Mutational analysis of a minibinder against a Bacillota transcriptional repressor

The target is a transcriptional repressor from a Bacillota bacterium.

Target sequence: MAKTRNTKQRQLILDELRSTKSHPCAEWLYQRVKAKMPNISLGTVYRNLAVLKEQEIIQELPRAGSQSRYDSNPNPHYHFFCLECGRIDDIEEPYLEKVNSEITGKLTEYVVLGHFTEFYGLCPQCKKSK

Starting minibinder sequence: GPGIKVYNILFFLDKNGRLWVHASDAITGRPLFNPLPYDEFLRFYFDDDDDDPVMRVLFAQMKERGDRYRRRLNQ

The predicted pose of the binder on its target:
Amino acid sequence: MAKTRNTKQRQLILDELRSTKSHPCAEWLYQRVKAKMPNISLGTVYRNLAVLKEQEIIQELPRAGSQSRYDSNPNPHYHFFCLECGRIDDIEEPYLEKVNSEITGKLTEYVVLGHFTEFYGLCPQCKKSK
Amino acid sequence: GPGIKVYNILFFLDKNGRLWVHASDAITGRPLFNPLPYDEFLRFYFDDDDDDPVMRVLFAQMKERGDRYRRRLNQ
């Protein structure tokens, strides 16, 4: 009973996260899941997000001083962070895997595990509203 | 365009399998700090003060990624 319920809770959380590209916080996911499983707690949502993150099924996008956001795509890709509203957008450029291998080929004493590029600025909506 | 800040972060292993991190300004190419072992980044930079909100977010992202690599290396 408890194991089956936990599996159903985790899958529903994952489904809700996969239903959006908006990089939501845990509270947003909680409200969506609670609509379908009214007895779920926010603590249960956090625990399942931690499990999904440890399994590398999702990734966490931490925000200093505010709630972390979550991304259903655990693979390397690029993000734009809005400095005004906190919105996080995917950059639609493909991840440049060969940067890693080319740098590794040039650094005979080191192995590059990966790179990421962080973009910070104003999203289109905040740029308009200034 | 103007007003965008862009940073490159690189995680790599040395010959002894030790995890290192480097961060640089992608527009100017200037390092934010010299490359250093990940555990030293956590000690000296991640818990630093919060006078630059962009740096606080960037360092939080670096910690999330570095912890993920460290977990993989310990498997």

All structures and binding effects described here are computed predictions, not measurements.

(1) The starting design serves as the first template. Ile9Tyr alters a residue in its first strand that pairs with the backbone of target Phe116 and rests against Phe116 and Glu118. The change seems to hurt predicted binding severely. No reliable complex emerges, perhaps because the larger ring fits poorly among its neighbours in this template.

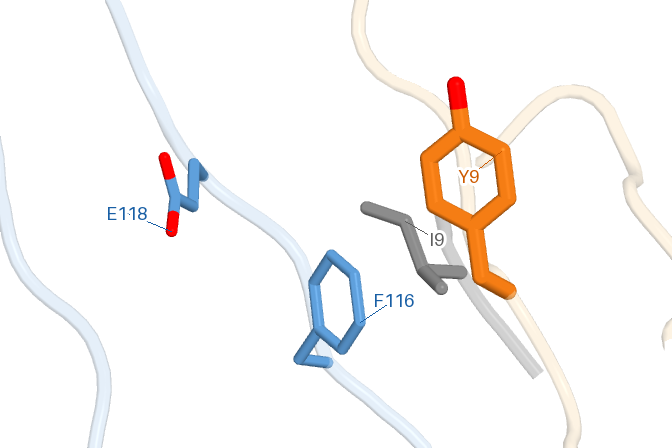
Ile9Tyr, with the old side chain gray, the new one orange, and target Phe116 and Glu118 blue. Throughout, dashed lines are the polar contacts of just the one model drawn; only those that persist from model to model count as bonds in the text.

(2) Phe12His, Arg56Tyr and Glu64Asp come together. Binder Phe12 lies against target Tyr110 and Val112, Arg56 grazes target Ala64, and Glu64 forms a salt bridge with target Lys53 beside Glu60 and Pro62. For this mutant, the predicted strength of binding shrinks sharply. Its placement is uncertain, and no single mutation can be blamed.

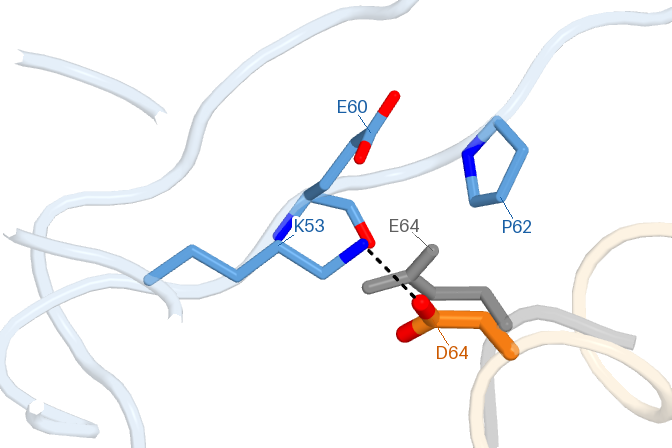
Glu64Asp beside target Lys53, Glu60 and Pro62.

(3) Val6Thr changes the residue touching target Phe119, while Phe11Leu removes a ring from target Phe116 where the binder's backbone pairs with target Leu113 and Gly114. The pair makes predicted binding much weaker. No convincing complex forms, possibly because both mutations reduce nonpolar contact along the strand.

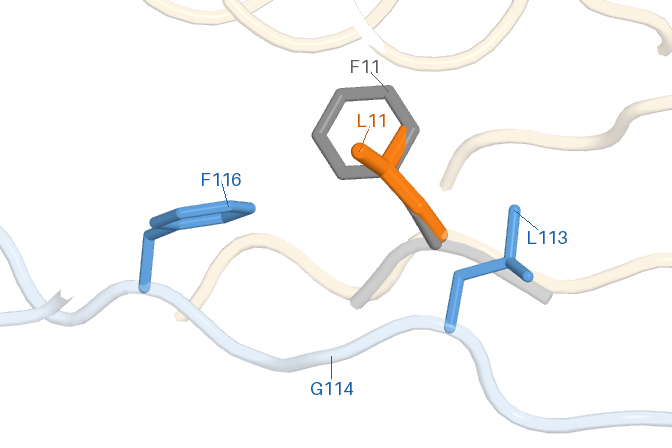
Phe11Leu beside target Leu113, Gly114 and Phe116.

(4) Leu19Phe, in the second strand, and Tyr69Phe, in the second helix, alter residues that meet target Leu113, the former only faintly. If both are engineered in, the target is expected to find the binder an essentially unchanged partner, and the template stands. Both rings contact target Leu113 and Phe69 reaches target Phe116, but binder Phe12 leaves target Val112, which may offset the gain.

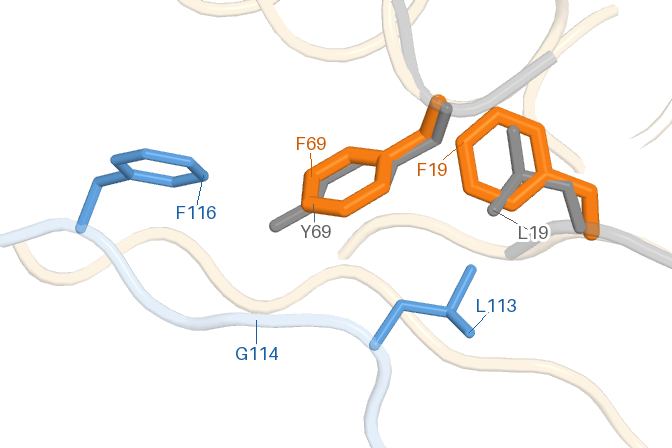
Tyr69Phe and Leu19Phe near target Leu113, Gly114 and Phe116.

(5) Leu13Gln, Leu19Met and Arg72Asp are combined. Binder Leu13 pairs with the backbone of target Val111, both leucines adjoin target Leu113, and binder Arg72 forms a salt bridge with target Glu56. The combination is predicted to be a major setback. It cannot be placed reliably; repulsion between the new aspartate and target Glu56 is one possible cause.

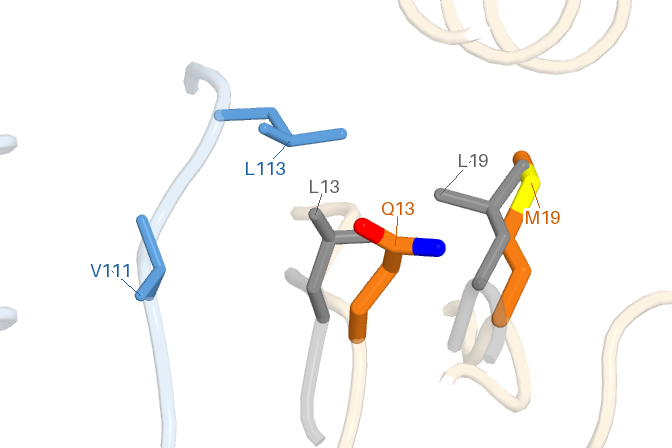
Leu13Gln and Leu19Met, laid onto the template's pose, near target Val111 and Leu113.

(6) Tyr7His replaces a residue that pairs with the backbone of target Glu118 and leans on target Tyr120. The change seems to hurt predicted binding badly. No dependable binding mode remains, suggesting that the smaller, more polar ring cannot supply the same packing.

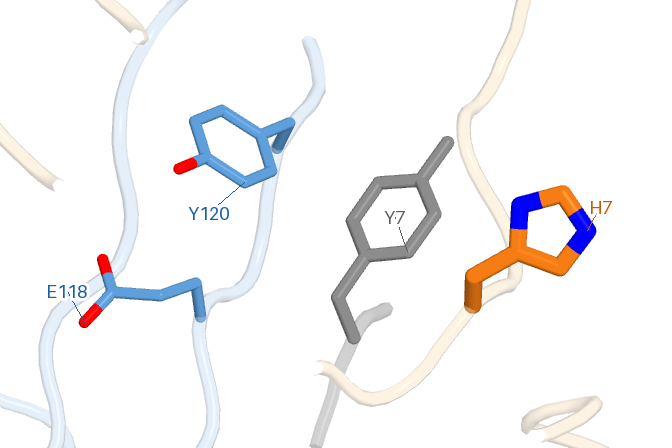
Tyr7His, laid onto the template's pose, near target Glu118 and Tyr120.

(7) Leu13Pro, Arg56Glu and Tyr69Arg alter, respectively, a backbone partner of target Val111, a marginal contact with target Ala64, and a ring against target Leu113. For this mutant, the computed strength of binding falls steeply. The complex is unresolved. Proline lacks the amide hydrogen used in strand pairing, making it a plausible but unisolated cause.

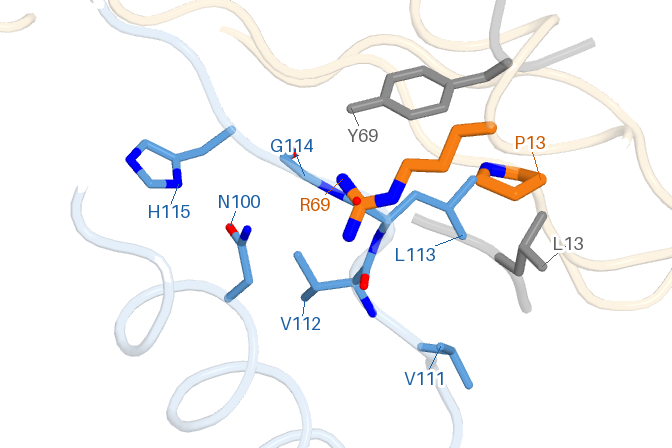
Leu13Pro and Tyr69Arg, laid onto the template's pose, near target Val111 to His115.

(8) Leu58Met and Arg71Glu lie in the second helix, where Leu58 contacts target Glu118 and Tyr120, and Arg71 brushes target Lys53 and Glu54. They make predicted binding far weaker. Met58 retains only Tyr120, Glu71 has no stable partner, and binder Arg68 trades contacts with target Glu56 and Pro74 for the Lys53 backbone. Both altered packing and charge reversal may contribute.

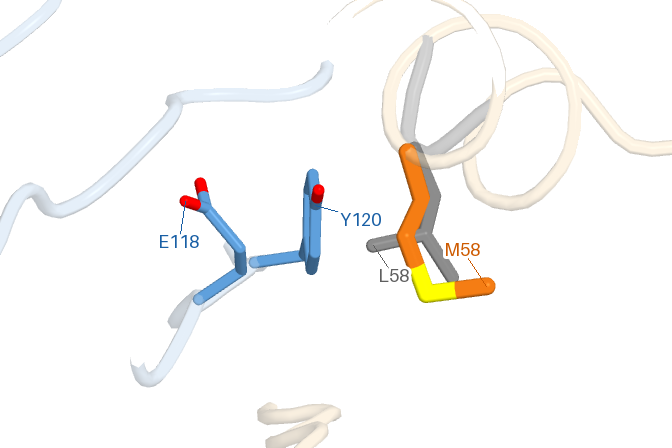
Leu58Met beside target Glu118 and Tyr120.

(9) Ile9Thr, Leu13Gln and Gln61Glu are combined. Binder Ile9 touches target Phe116 and Glu118, Leu13 touches target Leu113, and Gln61 hydrogen-bonds to the backbone of target Pro62 while contacting Phe81 and Glu118. With these installed, the target is expected to find the binder much the same partner, so the template stays. Thr9 keeps only its backbone pairing, and Glu61 meets target Leu61 and Pro62 near the like-charged Glu118. These contacts do not explain the tolerance. Gln13 preserves the leucine's contacts, hinting that the other mutations mattered more in mutant 5.

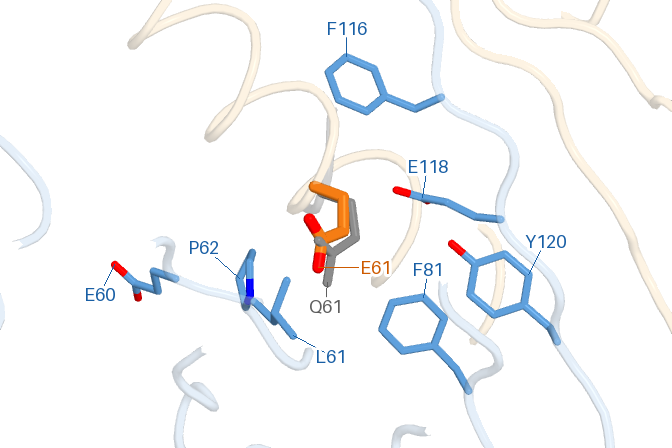
Gln61Glu among target Leu61, Pro62, Phe81 and Glu118.

(10) Phe12Ile, Lys15Asp and Ala60Ile change the ring against target Tyr110 and Val112, the loop residue paired with target Glu109, and the methyl against target Pro62. The set is likely a large setback for predicted binding. No trustworthy complex results; lost aromatic contact, charge repulsion and crowding are all candidate causes.

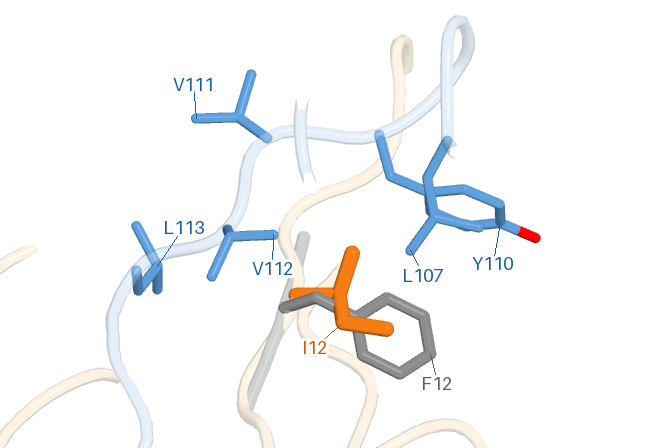
Phe12Ile near target Leu107, Tyr110 and Val112.

(11) Leu10Ile reshapes a strand side chain resting on target Val112. The change seems to do little to predicted binding and is not retained. Isoleucine keeps that contact, suggesting that either isomer serves, although binder Arg72 loses its packing against target Glu56.

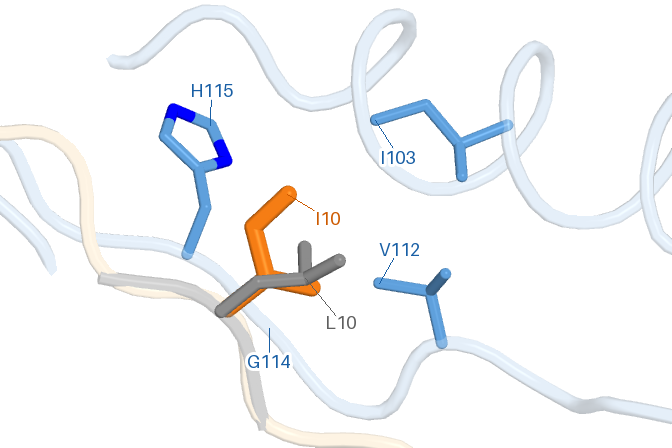
Leu10Ile near target Ile103, Val112 and His115.

(12) Gln61Ser shortens the helix residue lying among target Pro62, Phe81 and Glu118. For this mutant, the predicted strength of binding grows, and it becomes the template. Serine exchanges the old contacts for a hydrogen bond to target Glu118, while binder Leu58 stops packing against target Glu118 and Tyr120. A compact hydroxyl donor apparently suits this carboxylate well enough to outweigh the losses.

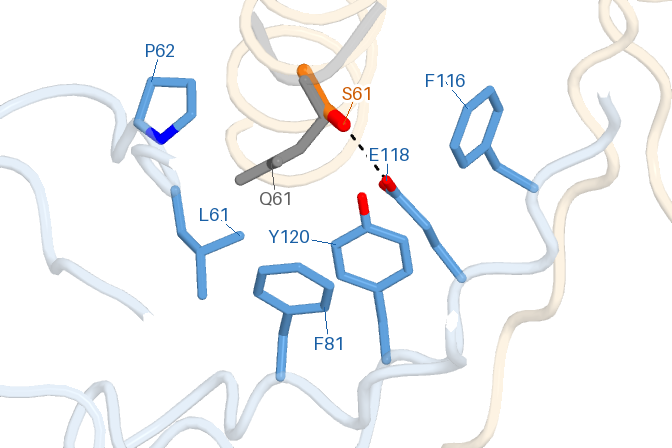
Gln61Ser among target Pro62, Phe81 and Glu118.

(13) Val57Gln and Arg65Gln affect the same helix. Val57 touches target Ala64 and Tyr120, while Arg65 lies on target Phe116 and, in this template, forms a salt bridge with target Glu118. The pair makes predicted binding stronger and is carried forward. Gln57 hydrogen-bonds to the backbone of target Pro62 and Ala64 and contacts Arg63, Phe81 and Tyr120. Binder Gln65 keeps Phe116 and bonds to target Gln59. Elsewhere, binder Leu10 shifts from target His115 to Ile103, and the binder's Leu58 backbone bonds to target Tyr120. An amide anchoring the target loop may explain the gain, but neither mutation is tested alone.

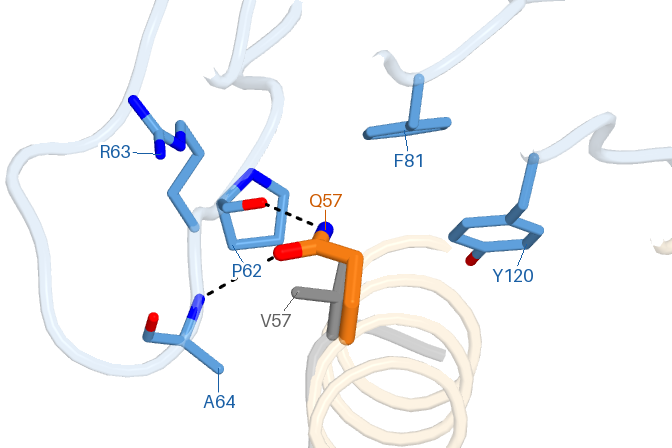
Val57Gln among target Pro62, Arg63, Ala64, Phe81 and Tyr120.

(14) Val6Ile, Ile9Tyr and Phe59Lys come together. Val6 touches target Phe119, Ile9 pairs with and rests on target Phe116, and binder Phe59 has no lasting target contact. If all three are engineered in, the target is expected to find the binder a tighter partner, and this mutant becomes the template. Ile6 and Tyr9 keep the old contacts, Tyr9 adds packing and a hydrogen bond with target Glu118, and Lys59 remains unengaged. Binder Tyr69 gains target Phe116 and a bond to the Leu113 backbone, while binder Leu58 loses its bond. The contrast with mutant 1 suggests that context matters: the smaller binder residues now at 61 and 65 may leave room for tyrosine, though the accompanying mutations could also contribute.

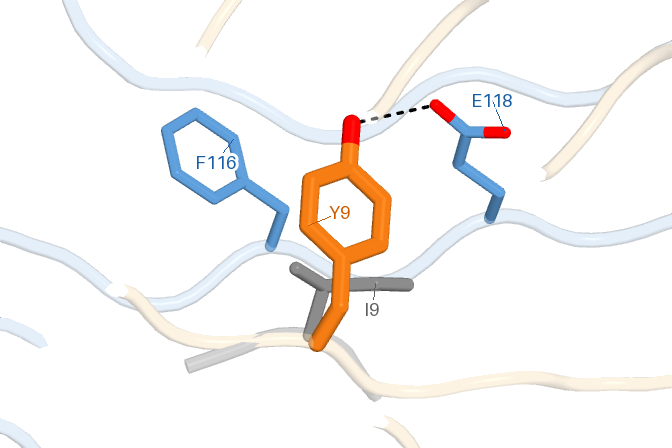
Ile9Tyr beside target Phe116 and Glu118.

(15) Ile6Leu, Tyr69Met and Arg72Pro alter the contact with target Phe119, the ring on target Leu113 and Phe116, and the salt bridge to target Glu56. The trio is predicted to be a substantial setback. Leu6 adds target Thr117, but Met69 packs without the hydrogen bond, Pro72 disengages, and binder Leu10 and Lys15 lose their links to target Val112 and Glu109, respectively. Lost polar bonds and a proline in the helix may both matter.

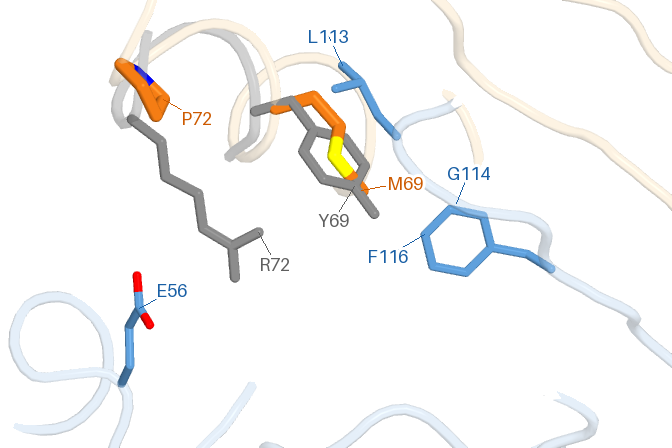
Tyr69Met and Arg72Pro near target Glu56, Leu113 and Phe116.

(16) Phe12Leu, Leu13Glu and Arg68Glu are combined. The first two positions cover target Tyr110 to Leu113, while binder Arg68 now only skims target Glu56, Gln59 and Pro74. The changes seem to hurt predicted binding greatly. Local strand contacts survive and Leu12 adds target Leu107, but binder Lys5 and Tyr7 unpair from target Tyr120 and Glu118. This distant fraying may explain the loss, although its origin is unclear.

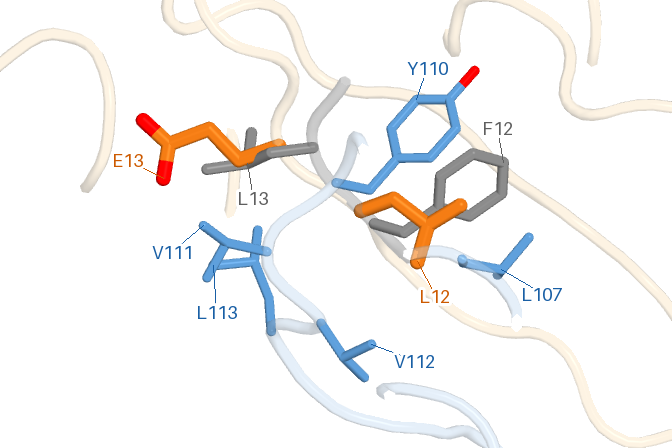
Phe12Leu and Leu13Glu near target Leu107 and Tyr110 to Leu113.

(17) Ile6Val restores the original residue against target Phe119. For this mutant, the predicted strength of binding persists, and the template keeps isoleucine. Valine makes the same contact, so the gain in mutant 14 probably owes little to position 6.

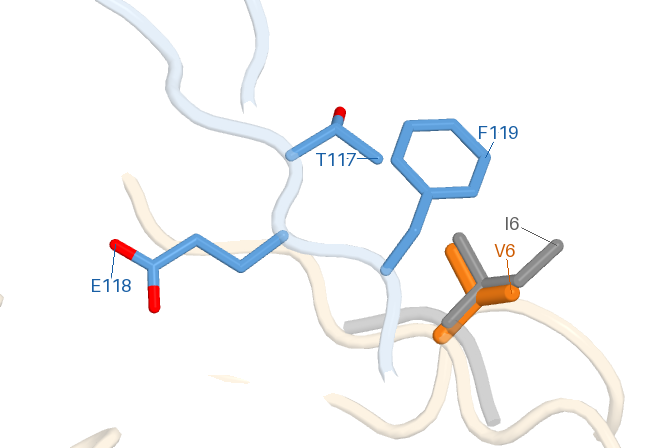
Ile6Val beside target Thr117, Glu118 and Phe119.

(18) Glu64Arg reverses a charge that pairs with target Lys53, close to target Glu60 and Pro62. It makes predicted binding weaker. Arg64 forms a salt bridge with Glu60 but now faces the positive Lys53, while binder Arg68 and Arg71 gain bridges to target Glu56 and Glu54, respectively. Complementing Lys53 appears to matter more than these additions.

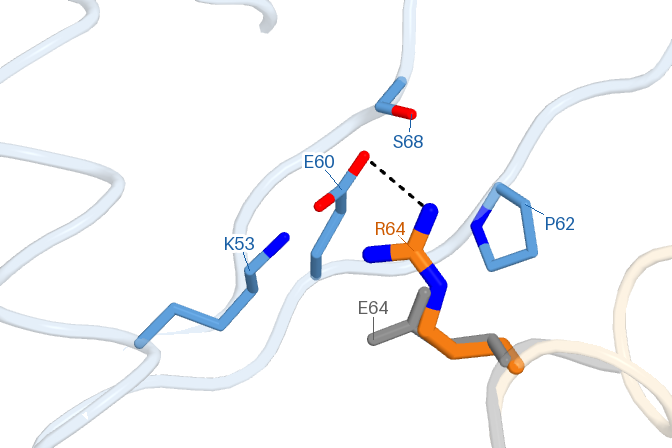
Glu64Arg beside target Lys53, Glu60 and Pro62.

(19) Ile6Val, Gln57Arg and Glu64Pro alter the contact with target Phe119, the hydrogen bonds to target Pro62, Arg63 and Ala64, and the bridge to target Lys53. With these introduced, the target is expected to find the binder a far looser partner. Val6 keeps its contact, Arg57 hydrogen-bonds only to Pro62, and Pro64 loses the bridge and may distort the helix. Since Ile6Val alone is neutral, the helix mutations are the likely cause.

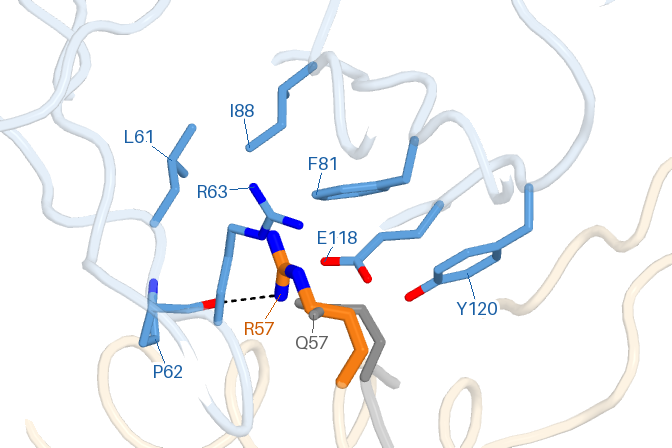
Gln57Arg among target Pro62, Arg63, Phe81 and Tyr120.

The best design is mutant 14, which carries Val6Ile, Ile9Tyr, Val57Gln, Phe59Lys, Gln61Ser and Arg65Gln. Its interface is modelled with confidence, and it is predicted to bind far better than the starting design.

Final sequence: GPGIKIYNYLFFLDKNGRLWVHASDAITGRPLFNPLPYDEFLRFYFDDDDDDPVMRQLKASMKEQGDRYRRRLNQ

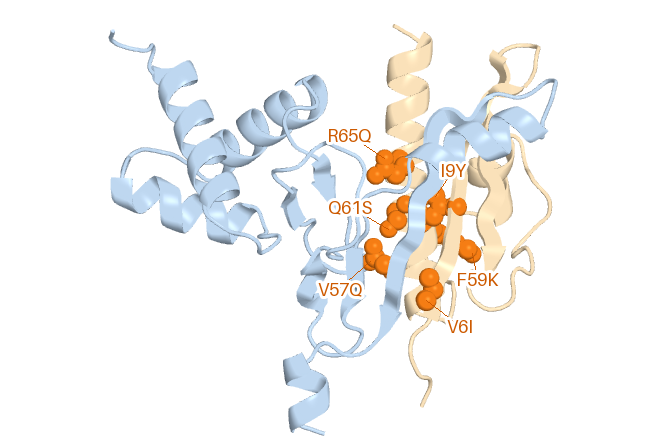
The final complex, with the target pale blue, the binder pale orange, and side chains that differ from the start as orange spheres.

The predictions favor a binder whose residues 5 to 15 pair with the target backbone from Tyr120 back to Glu109. Aromatic side chains at binder positions 7, 11 and 12 cover target Tyr120, Phe116 and Tyr110, although only position 7 is tested alone. Binder position 6 accepts valine or isoleucine, and position 10 leucine or isoleucine. Tyrosine at 9 can bond to target Glu118 in the remodelled binder, yet is strongly disfavored as a lone change to the starting design.

On the binder's second helix, the predictions favor neutral hydrogen-bonding groups: serine at 61 for target Glu118, and glutamines at 57 and 65, the former gripping the target loop from Pro62 to Ala64. They also support keeping glutamate at 64 opposite target Lys53 and, less directly, tyrosine at 69 against target Leu113 and arginine at 72 opposite target Glu56. Histidine at 7 and arginine at 64 are each disfavored alone. Prolines in the interface strand or helix, and acidic residues at 68, 71 or 72, appear only in combinations predicted to bind much more weakly, and are best avoided.